# Mutations in an antibody Fv against an HTH HARE-type domain

The target was the HTH HARE-type domain-containing protein from the Terrabacteria group.

Target sequence: MTVDDWVLEAVQLAGANGATVRDVQRRIDERHYEELAIDTIEASLATLLISERVTEQDGRWTFVRKTTKEDALKRLFGDA

Starting Fv: VH: EVTLKESGPALVKPTQTLTLTCTFSGFSIATSDFTYGWIRQPPGKALEWLANIRFDDKKYYNPSLKNRLTISKDTSKNQVVLTMTNMDPVDTATYYCARGTPFSWSVWGQGTMVTVSS VL: DIQMTQSPSSLSASVGDRVTITCLASEDIKQLLAWYQQKPGKAPKLLIYAADKLQSGVPSRFSGSGSGTDYTLTISSLQPEDFATYYCQQAWSYPRTFGGGTKVEIK

Structure prediction before any mutation:
């Protein structure tokens, strides 16, 4: 597990409301018992932003989900 | 609405210390995860970054000016303060405060013109 | 320190023209580059961050591209309100550094 994996997980768990940098730090500490430095988290967020795994607006970070073929089929035909 | 407003003296004599205050409205600097910065622009010239203070109080200074600059937050007044010592006529510029993230300055103050002259 | 070299320093263009401004970094800045627009007597306004991401509220005729050391701001069809000076800024390392600016003037 890399730092980028933990940061991405924390952003994903924050849902549509997104996470601030301190939210990401807190979520990683709660889940992995490791308080990462803010500099480390910000560097990771930069990498994830450039690779389009997250987006940022007004200091809040949101997970970017790619639609898979399977997800598209579920949307068209449902699970019911 | 988020606004930033610079305040301070318009005229400073050489060798004096300049103190600039950026007052934030529409959000709290005490509870936000932004970076706050000062950028200046001499008349007709390019922008020059001066200093940042991060939400957790980590500070960064332009090394060409490091011994002259001090940046601080006053969360009770919702303000960021820049102090610049030993002013010189070459420091004549418009001084901006800004709010941003690691990547950019998304909100700027209107700027305040500071003239350094005998 | 990372030096940012902008070109051209000025250009003249007509409404409707496609305008391209370049910014060269002295070392790889990992696409951590922002573009600002500044009109006389006004504060800079953020247009593009992270090389190619459009700031909220910025018209889609503005676009950014590039990687490594070479970056470009493009205005696809110049409008009267686009006559301004444009600055790039790298956000990869400290000190944060700006390009020298590109003044876009009416022809």
């Amino acid at each position: 597990m890399t730092v980028d994996d933990w940061v991405l997980e924390a952003v994903q768990l924050a849902g549509a409301n997104g996470a601030t940098v301190r939210d990401v730090q807190r979520r990683i500490d709660e889940r992995h018992y490791e308080e990462l430095a803010i500099d480390t988290i910000e560097a990771s967020l930069a990498t994830l932003l450039i690779s389009e795994r997250v987006t940022e607006q007004d200091g809040r970070w949101t997970f970017v989900r790619k639609t898979t073929k399977e997800d598209a089929l579920k949307r068209l035909f449902g699970d019911a | 609405e988020v606004t930033l407003k610079e305040s301070g003296p318009a005229l400073v004599k050489p060798t004096q210390t300049l103190t600039l205050t950026c007052t934030f409205s529409g959000f709290s600097i005490a509870t936000s995860d932004f970076t706050y910065g000062w950028i200046r622009q001499p008349p007709g010239k390019a922008l020059e970054w001066l200093a940042n203070i991060r939400f957790d109080d980590k500070k960064y200074y332009n090394p060409s000016l490091k011994n002259r600059l001090t940046i601080s937050k006053d969360t009770s007044k919702n303000q960021v303060v820049l102090t610049m010592t030993n002013m010189d006529p070459v420091d004549t510029a418009t001084y901006y405060c800004a709010r941003g993230t690691p990547f950019s300055w998304s909100v700027w103050g209107q700027g305040t013109m500071v003239t350094v002259s005998s | 320190d990372i030096q940012m070299t902008q070109s051209p320093s000025s250009l003249s263009a007509s409404v409707g023209d496609r305008v391209t401004i370049t910014c060269l970094a002295s070392e790889d800045i990992k696409q951590l580059l922002a573009w600002y627009q500044q009109k006389p007597g006004k504060a800079p306004k953020l247009l593009i961050y992270a090389a190619d991401k459009l700031q909220s509220g910025v018209p889609s005729r503005f676009s950014g591209s590039g990687s490594g050391t070479d970056y470009t701001l493009t205005i696809s069809s110049l409008q009267p309100e686009d006559f301004a000076t444009y600055y790039c800024q790298q956000a990869w390392s400290y000190p944060r550094t700006f390009g020298g600016g590109t003044k876009v003037e009416i022809k």

All structures, and all gains, losses and neutral effects, were computed rather than measured.

## H:A30S

The predicted binding call for H:A30S was essentially no change. (H: and L: mark the binder's heavy and light chains, each numbered sequentially; target residues have no prefix.) In CDR-H1, alanine and serine alike only grazed Arg22, so the added hydroxyl apparently had little to offer. The starting design remained the baseline.

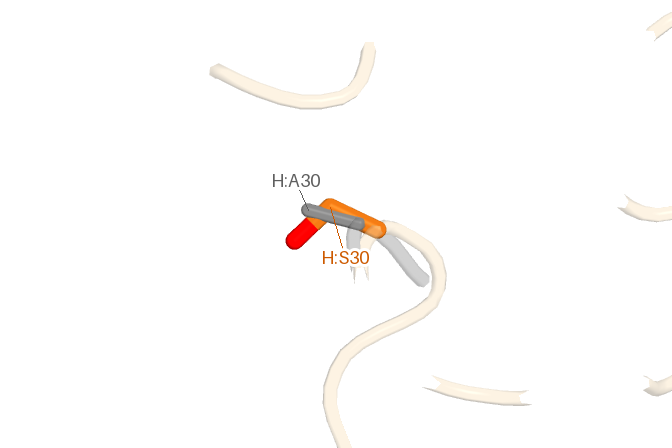
H:A30S, with the old side chain gray and the new one orange; target residues, blue elsewhere, are too distant to appear. These views use one predicted model apiece and draw its polar contacts as dashes; the text goes by what most predictions agree on, which may be fewer bonds.

## L:L32F

The next candidate modeled was L:L32F, and it appeared to impair binding severely. L:Leu32 in CDR-L1 had rested against Ala46 and Ile50 on a target helix. The mutant could not be placed reliably, but a rigid ring may have fitted poorly where a branched aliphatic chain had sat.

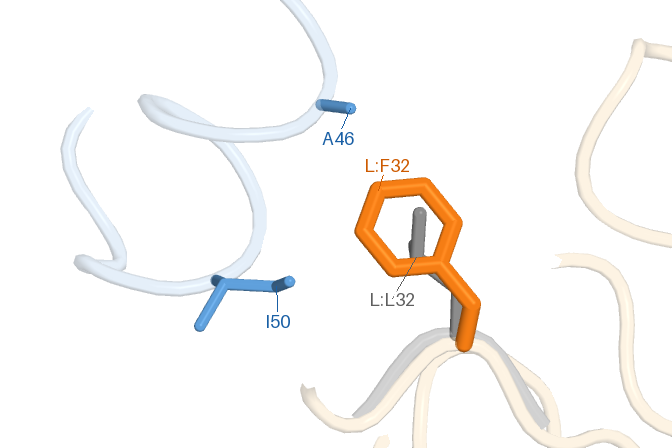
L:L32F beside target Ala46 and Ile50.

## L:Q31I

The prediction for L:Q31I amounted to a setback. L:Gln31 in CDR-L1 had lain against Ile50, and the mutant's contacts were uncertain. Although isoleucine seemed a natural partner for Ile50, its shorter, β-branched chain may have lacked glutamine's reach and tolerance of water.

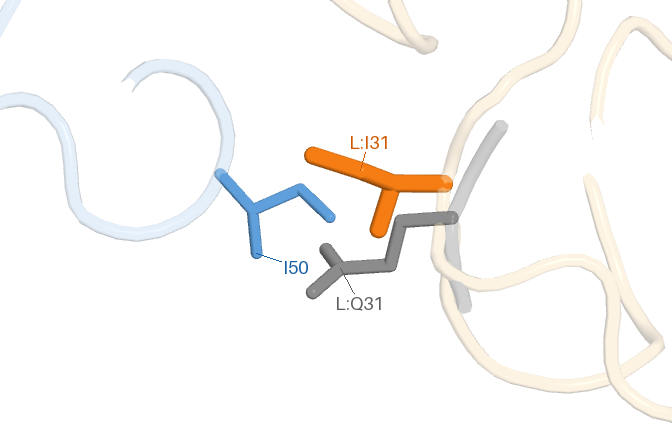
L:Q31I beside target Ile50.

## L:A50S

Here L:A50S sharply lowered predicted binding. The methyl group of L:Ala50 in CDR-L2 had packed against Leu49. No dependable complex emerged with serine, whose hydroxyl would plausibly be costly to bury against a hydrocarbon.

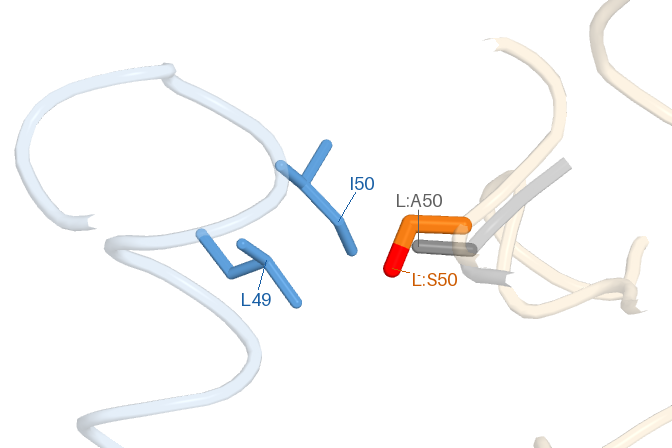
L:A50S with target Leu49 and Ile50.

## H:F55Q

The computed call for H:F55Q was a large loss. H:Phe55 in CDR-H2 had covered Val21, Arg22 and Ile38. The mutant's binding mode was unresolved, but a flexible amide probably could not replace that broad nonpolar face.

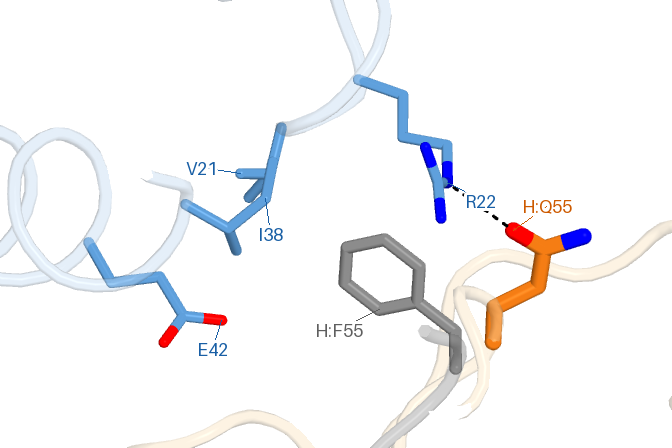
H:F55Q among target Val21, Arg22, Ile38 and Glu42.

## H:S104G

When H:S104G was modeled, it appeared to enhance binding, and it became the baseline. Neither residue at this CDR-H3 position touched the target consistently, so contacts did not explain the gain. Glycine's backbone freedom may have helped seat the neighboring H:Phe103 against Ala46, Leu49 and Trp61.

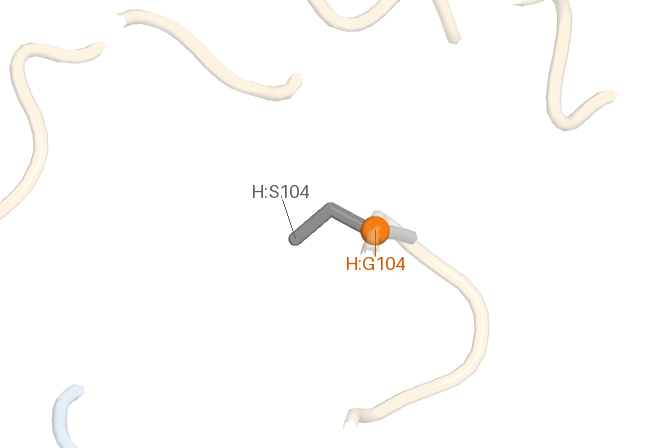
H:S104G, with no target residue near enough to draw.

## H:D33W

For H:D33W, the predicted result was a major setback. H:Asp33 in CDR-H1 had hydrogen-bonded to Thr20 and the backbone of Val21 and Arg22, packed against Thr20 and Arg22, and formed a salt bridge with Arg22. Tryptophan gave no trustworthy arrangement; a bulky, neutral indole presumably could not reproduce the carboxylate's network.

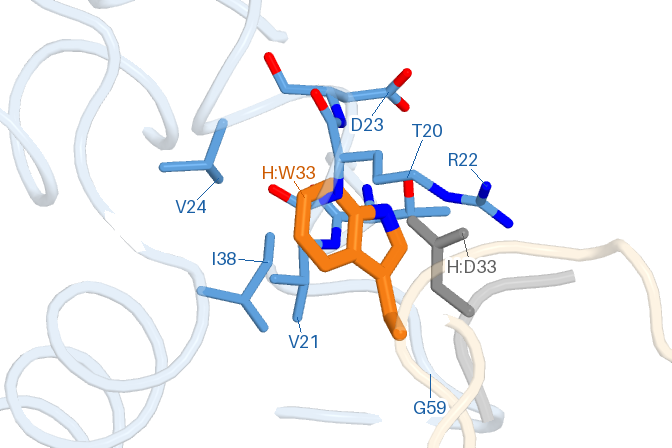
H:D33W laid onto the earlier design's pose, with target residues including Thr20, Val21 and Arg22.

## L:D52I

Here L:D52I kept predicted binding about steady and was not adopted. L:Asp52 in CDR-L2 had sat near the similarly charged Glu52, which isoleucine only brushed. Removing an apparent repulsion brought no clear benefit, perhaps because water and the salt bridge from L:Lys53 to Glu52 already softened it.

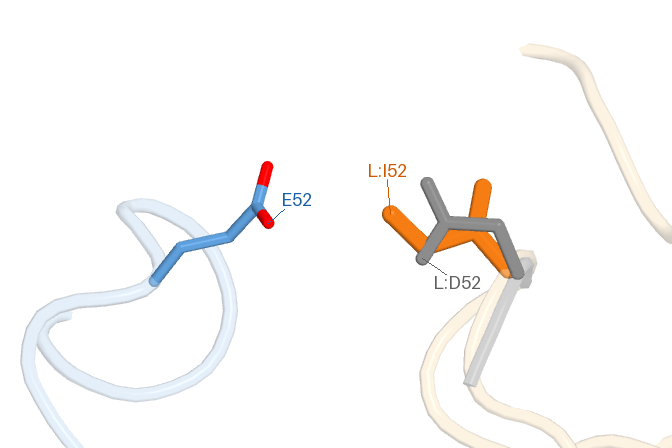
L:D52I beside target Glu52.

## H:R99Q/L:L32H

The binding call for H:R99Q/L:L32H was a predicted loss. In the baseline, H:Arg99 in CDR-H3 had made marginal contact with Asp58, while L:Leu32 leaned on Ile50. The new contacts could not be assigned. Removing a positive charge near Asp58 or again replacing leucine with a ring could have hurt, and their effects were inseparable.

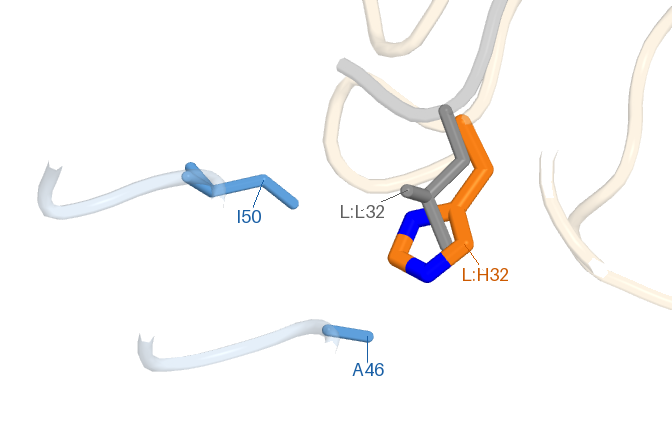
The L:L32H mutation with target Ala46 and Ile50.

## H:D33E

In the model, H:D33E appeared to impair binding. Glutamate kept the charge that H:Asp33 had paired with Arg22, yet the complex could not be positioned with confidence. The hydrogen bonds to Thr20 and the adjoining backbone probably required a carboxylate at aspartate's shorter reach.

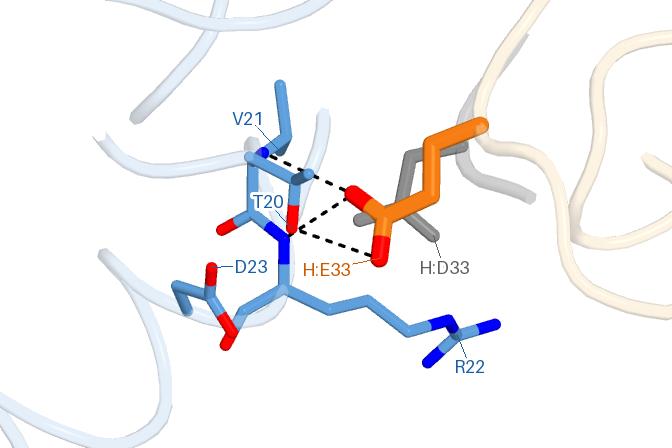
H:D33E with target Thr20, Val21, Arg22 and Asp23.

## H:F34Y

The computed verdict on H:F34Y was a setback. H:Phe34 in CDR-H1 had packed against Asp58 and Gly59. Tyrosine kept the Asp58 contact and hydrogen-bonded to its backbone, and H:Arg99 gained a salt bridge to Asp58. These additions did not explain the decline; lost Gly59 packing or the cost of desolvating the hydroxyl may have outweighed them.

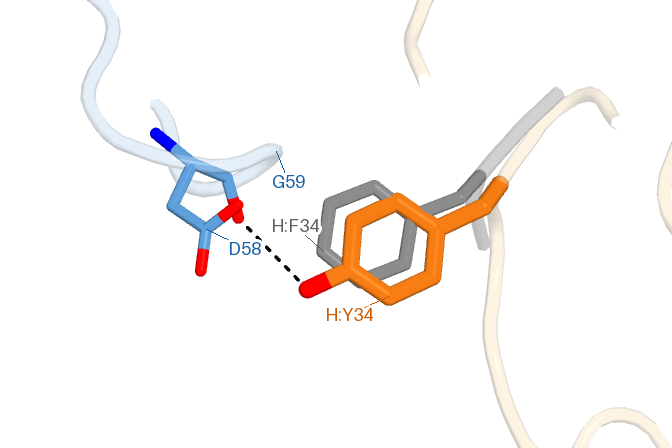
H:F34Y beside target Asp58 and Gly59.

## H:F55Y

Here H:F55Y greatly lowered expected binding. Phenylalanine had fitted against Val21, Arg22 and Ile38, whereas tyrosine yielded no reliable placement. Together with the glutamine result, this suggested a snug site that favored a nonpolar ring and had little tolerance for an added hydroxyl.

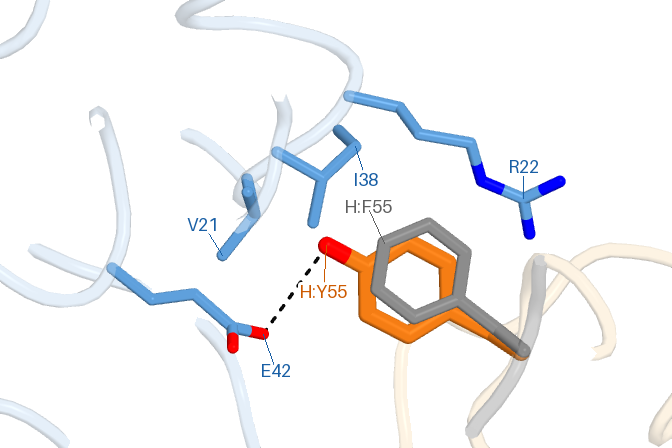
H:F55Y among target Val21, Arg22, Ile38 and Glu42.

## H:S32R

The predicted call for H:S32R was a heavy loss. H:Ser32 in CDR-H1 had hydrogen-bonded to Arg22 through its own backbone, and the mutant's geometry was uncertain. Arginine could in principle keep that bond, but it probably brought unwelcome bulk and positive charge near Arg22 and Arg26.

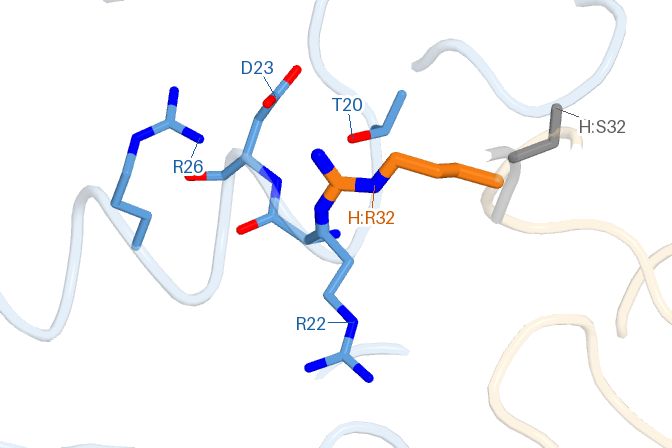
H:S32R with target Thr20, Arg22, Asp23 and Arg26.

## H:Y60W

Modeling H:Y60W indicated greatly enhanced binding, and the mutation joined H:S104G in the baseline. H:Tyr60 in CDR-H2 had only skimmed Asp39, and tryptophan made no persistent target contact, leaving the gain unexplained by direct interactions. The larger ring may have braced the loop carrying H:Arg54, H:Phe55 and H:Lys58.

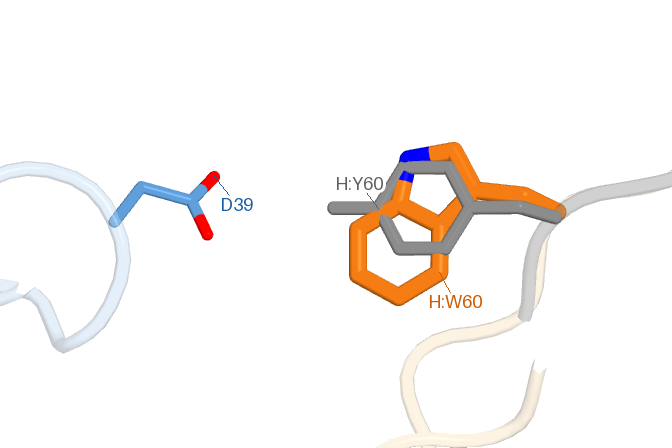
H:Y60W with target Asp39.

## H:P102A/H:W105L

The prediction for H:P102A/H:W105L was an improvement, and both CDR-H3 mutations entered the baseline. H:Pro102 had packed against Glu42, which alanine scarcely reached, and neither residue at H:105 engaged the target steadily. The contacts thus offered no explanation. The loop may have settled more favorably, but neither mutation could be credited alone.

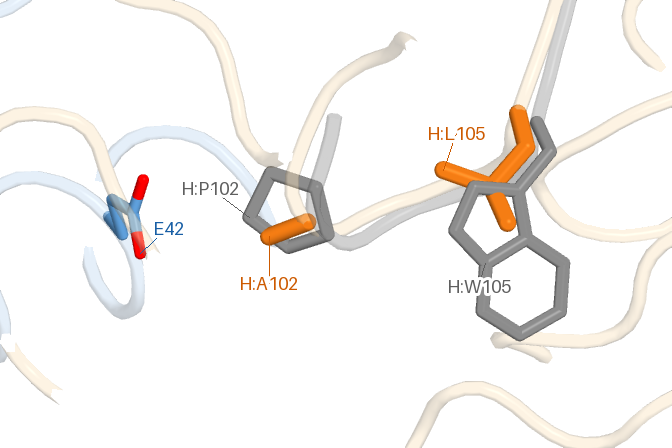
H:P102A/H:W105L with target Glu42.

## H:D33Y/H:F55D

Here H:D33Y/H:F55D lowered predicted binding steeply and was discarded. H:Tyr33 still packed against Thr20 and Arg22 but lacked aspartate's hydrogen bonds and salt bridge. H:Asp55 formed its own salt bridge to Arg22 while giving up the packing against Val21, Arg22 and Ile38. The backbone hydrogen bond from H:Ser32 also disappeared. One relocated charge pair apparently could not repay these combined losses.

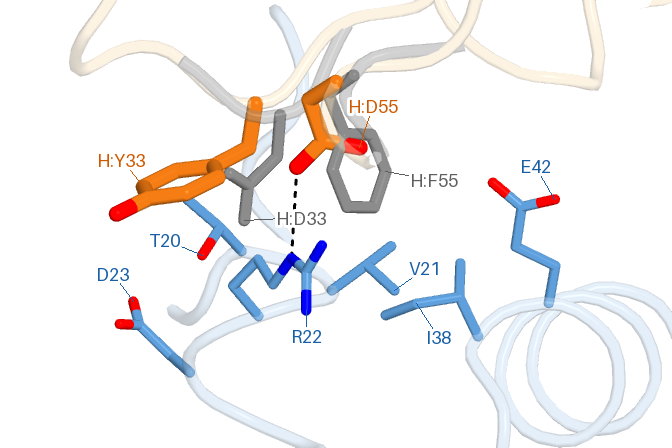
H:D33Y/H:F55D with target residues including Thr20, Val21, Arg22 and Ile38.

## H:Y60W/H:P102A/H:S104G/H:W105L

The best design carried these four heavy-chain mutations. Its interface was modeled with confidence, and it was predicted to bind far better than the start.

Final Fv: VH: EVTLKESGPALVKPTQTLTLTCTFSGFSIATSDFTYGWIRQPPGKALEWLANIRFDDKKWYNPSLKNRLTISKDTSKNQVVLTMTNMDPVDTATYYCARGTAFGLSVWGQGTMVTVSS VL: DIQMTQSPSSLSASVGDRVTITCLASEDIKQLLAWYQQKPGKAPKLLIYAADKLQSGVPSRFSGSGSGTDYTLTISSLQPEDFATYYCQQAWSYPRTFGGGTKVEIK

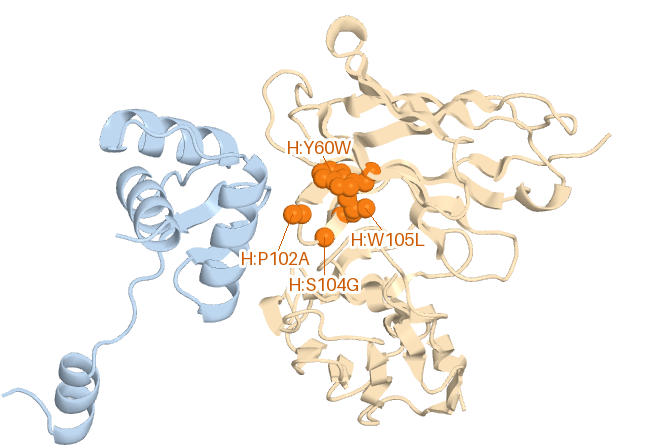
The final complex, with the target pale blue, the binder pale orange and the mutated side chains as orange spheres.

## What the predictions favored

Around target Thr20, Val21 and Arg22, the predictions favored a short carboxylate at H:33, a small residue such as serine at H:32 and an unsubstituted phenyl ring at H:55. Acidic target residues were met by positive side chains: H:Arg54 paired with Asp39 and Glu42, H:Lys58 with Asp39, H:Arg99 with Asp58, and L:Lys53 with Glu52. H:Phe34 packed against Asp58, and L:Tyr49 hydrogen-bonded to Glu56.

The helical patch of Ala46, Leu49 and Ile50 suited closely fitted, mostly nonpolar partners: aromatic H:Phe103, aliphatic L:Leu32 and small L:Ala50, with glutamine preferred to isoleucine at L:31.

The predictions argued against enlarging H:Asp33, placing arginine at H:32 or a ring at L:32, and adding polar groups at H:34, H:55 or L:50. They favored preserving those contacts while varying loop positions with little direct hold on the target: tryptophan at H:60, glycine at H:104, and alanine at H:102 together with leucine at H:105.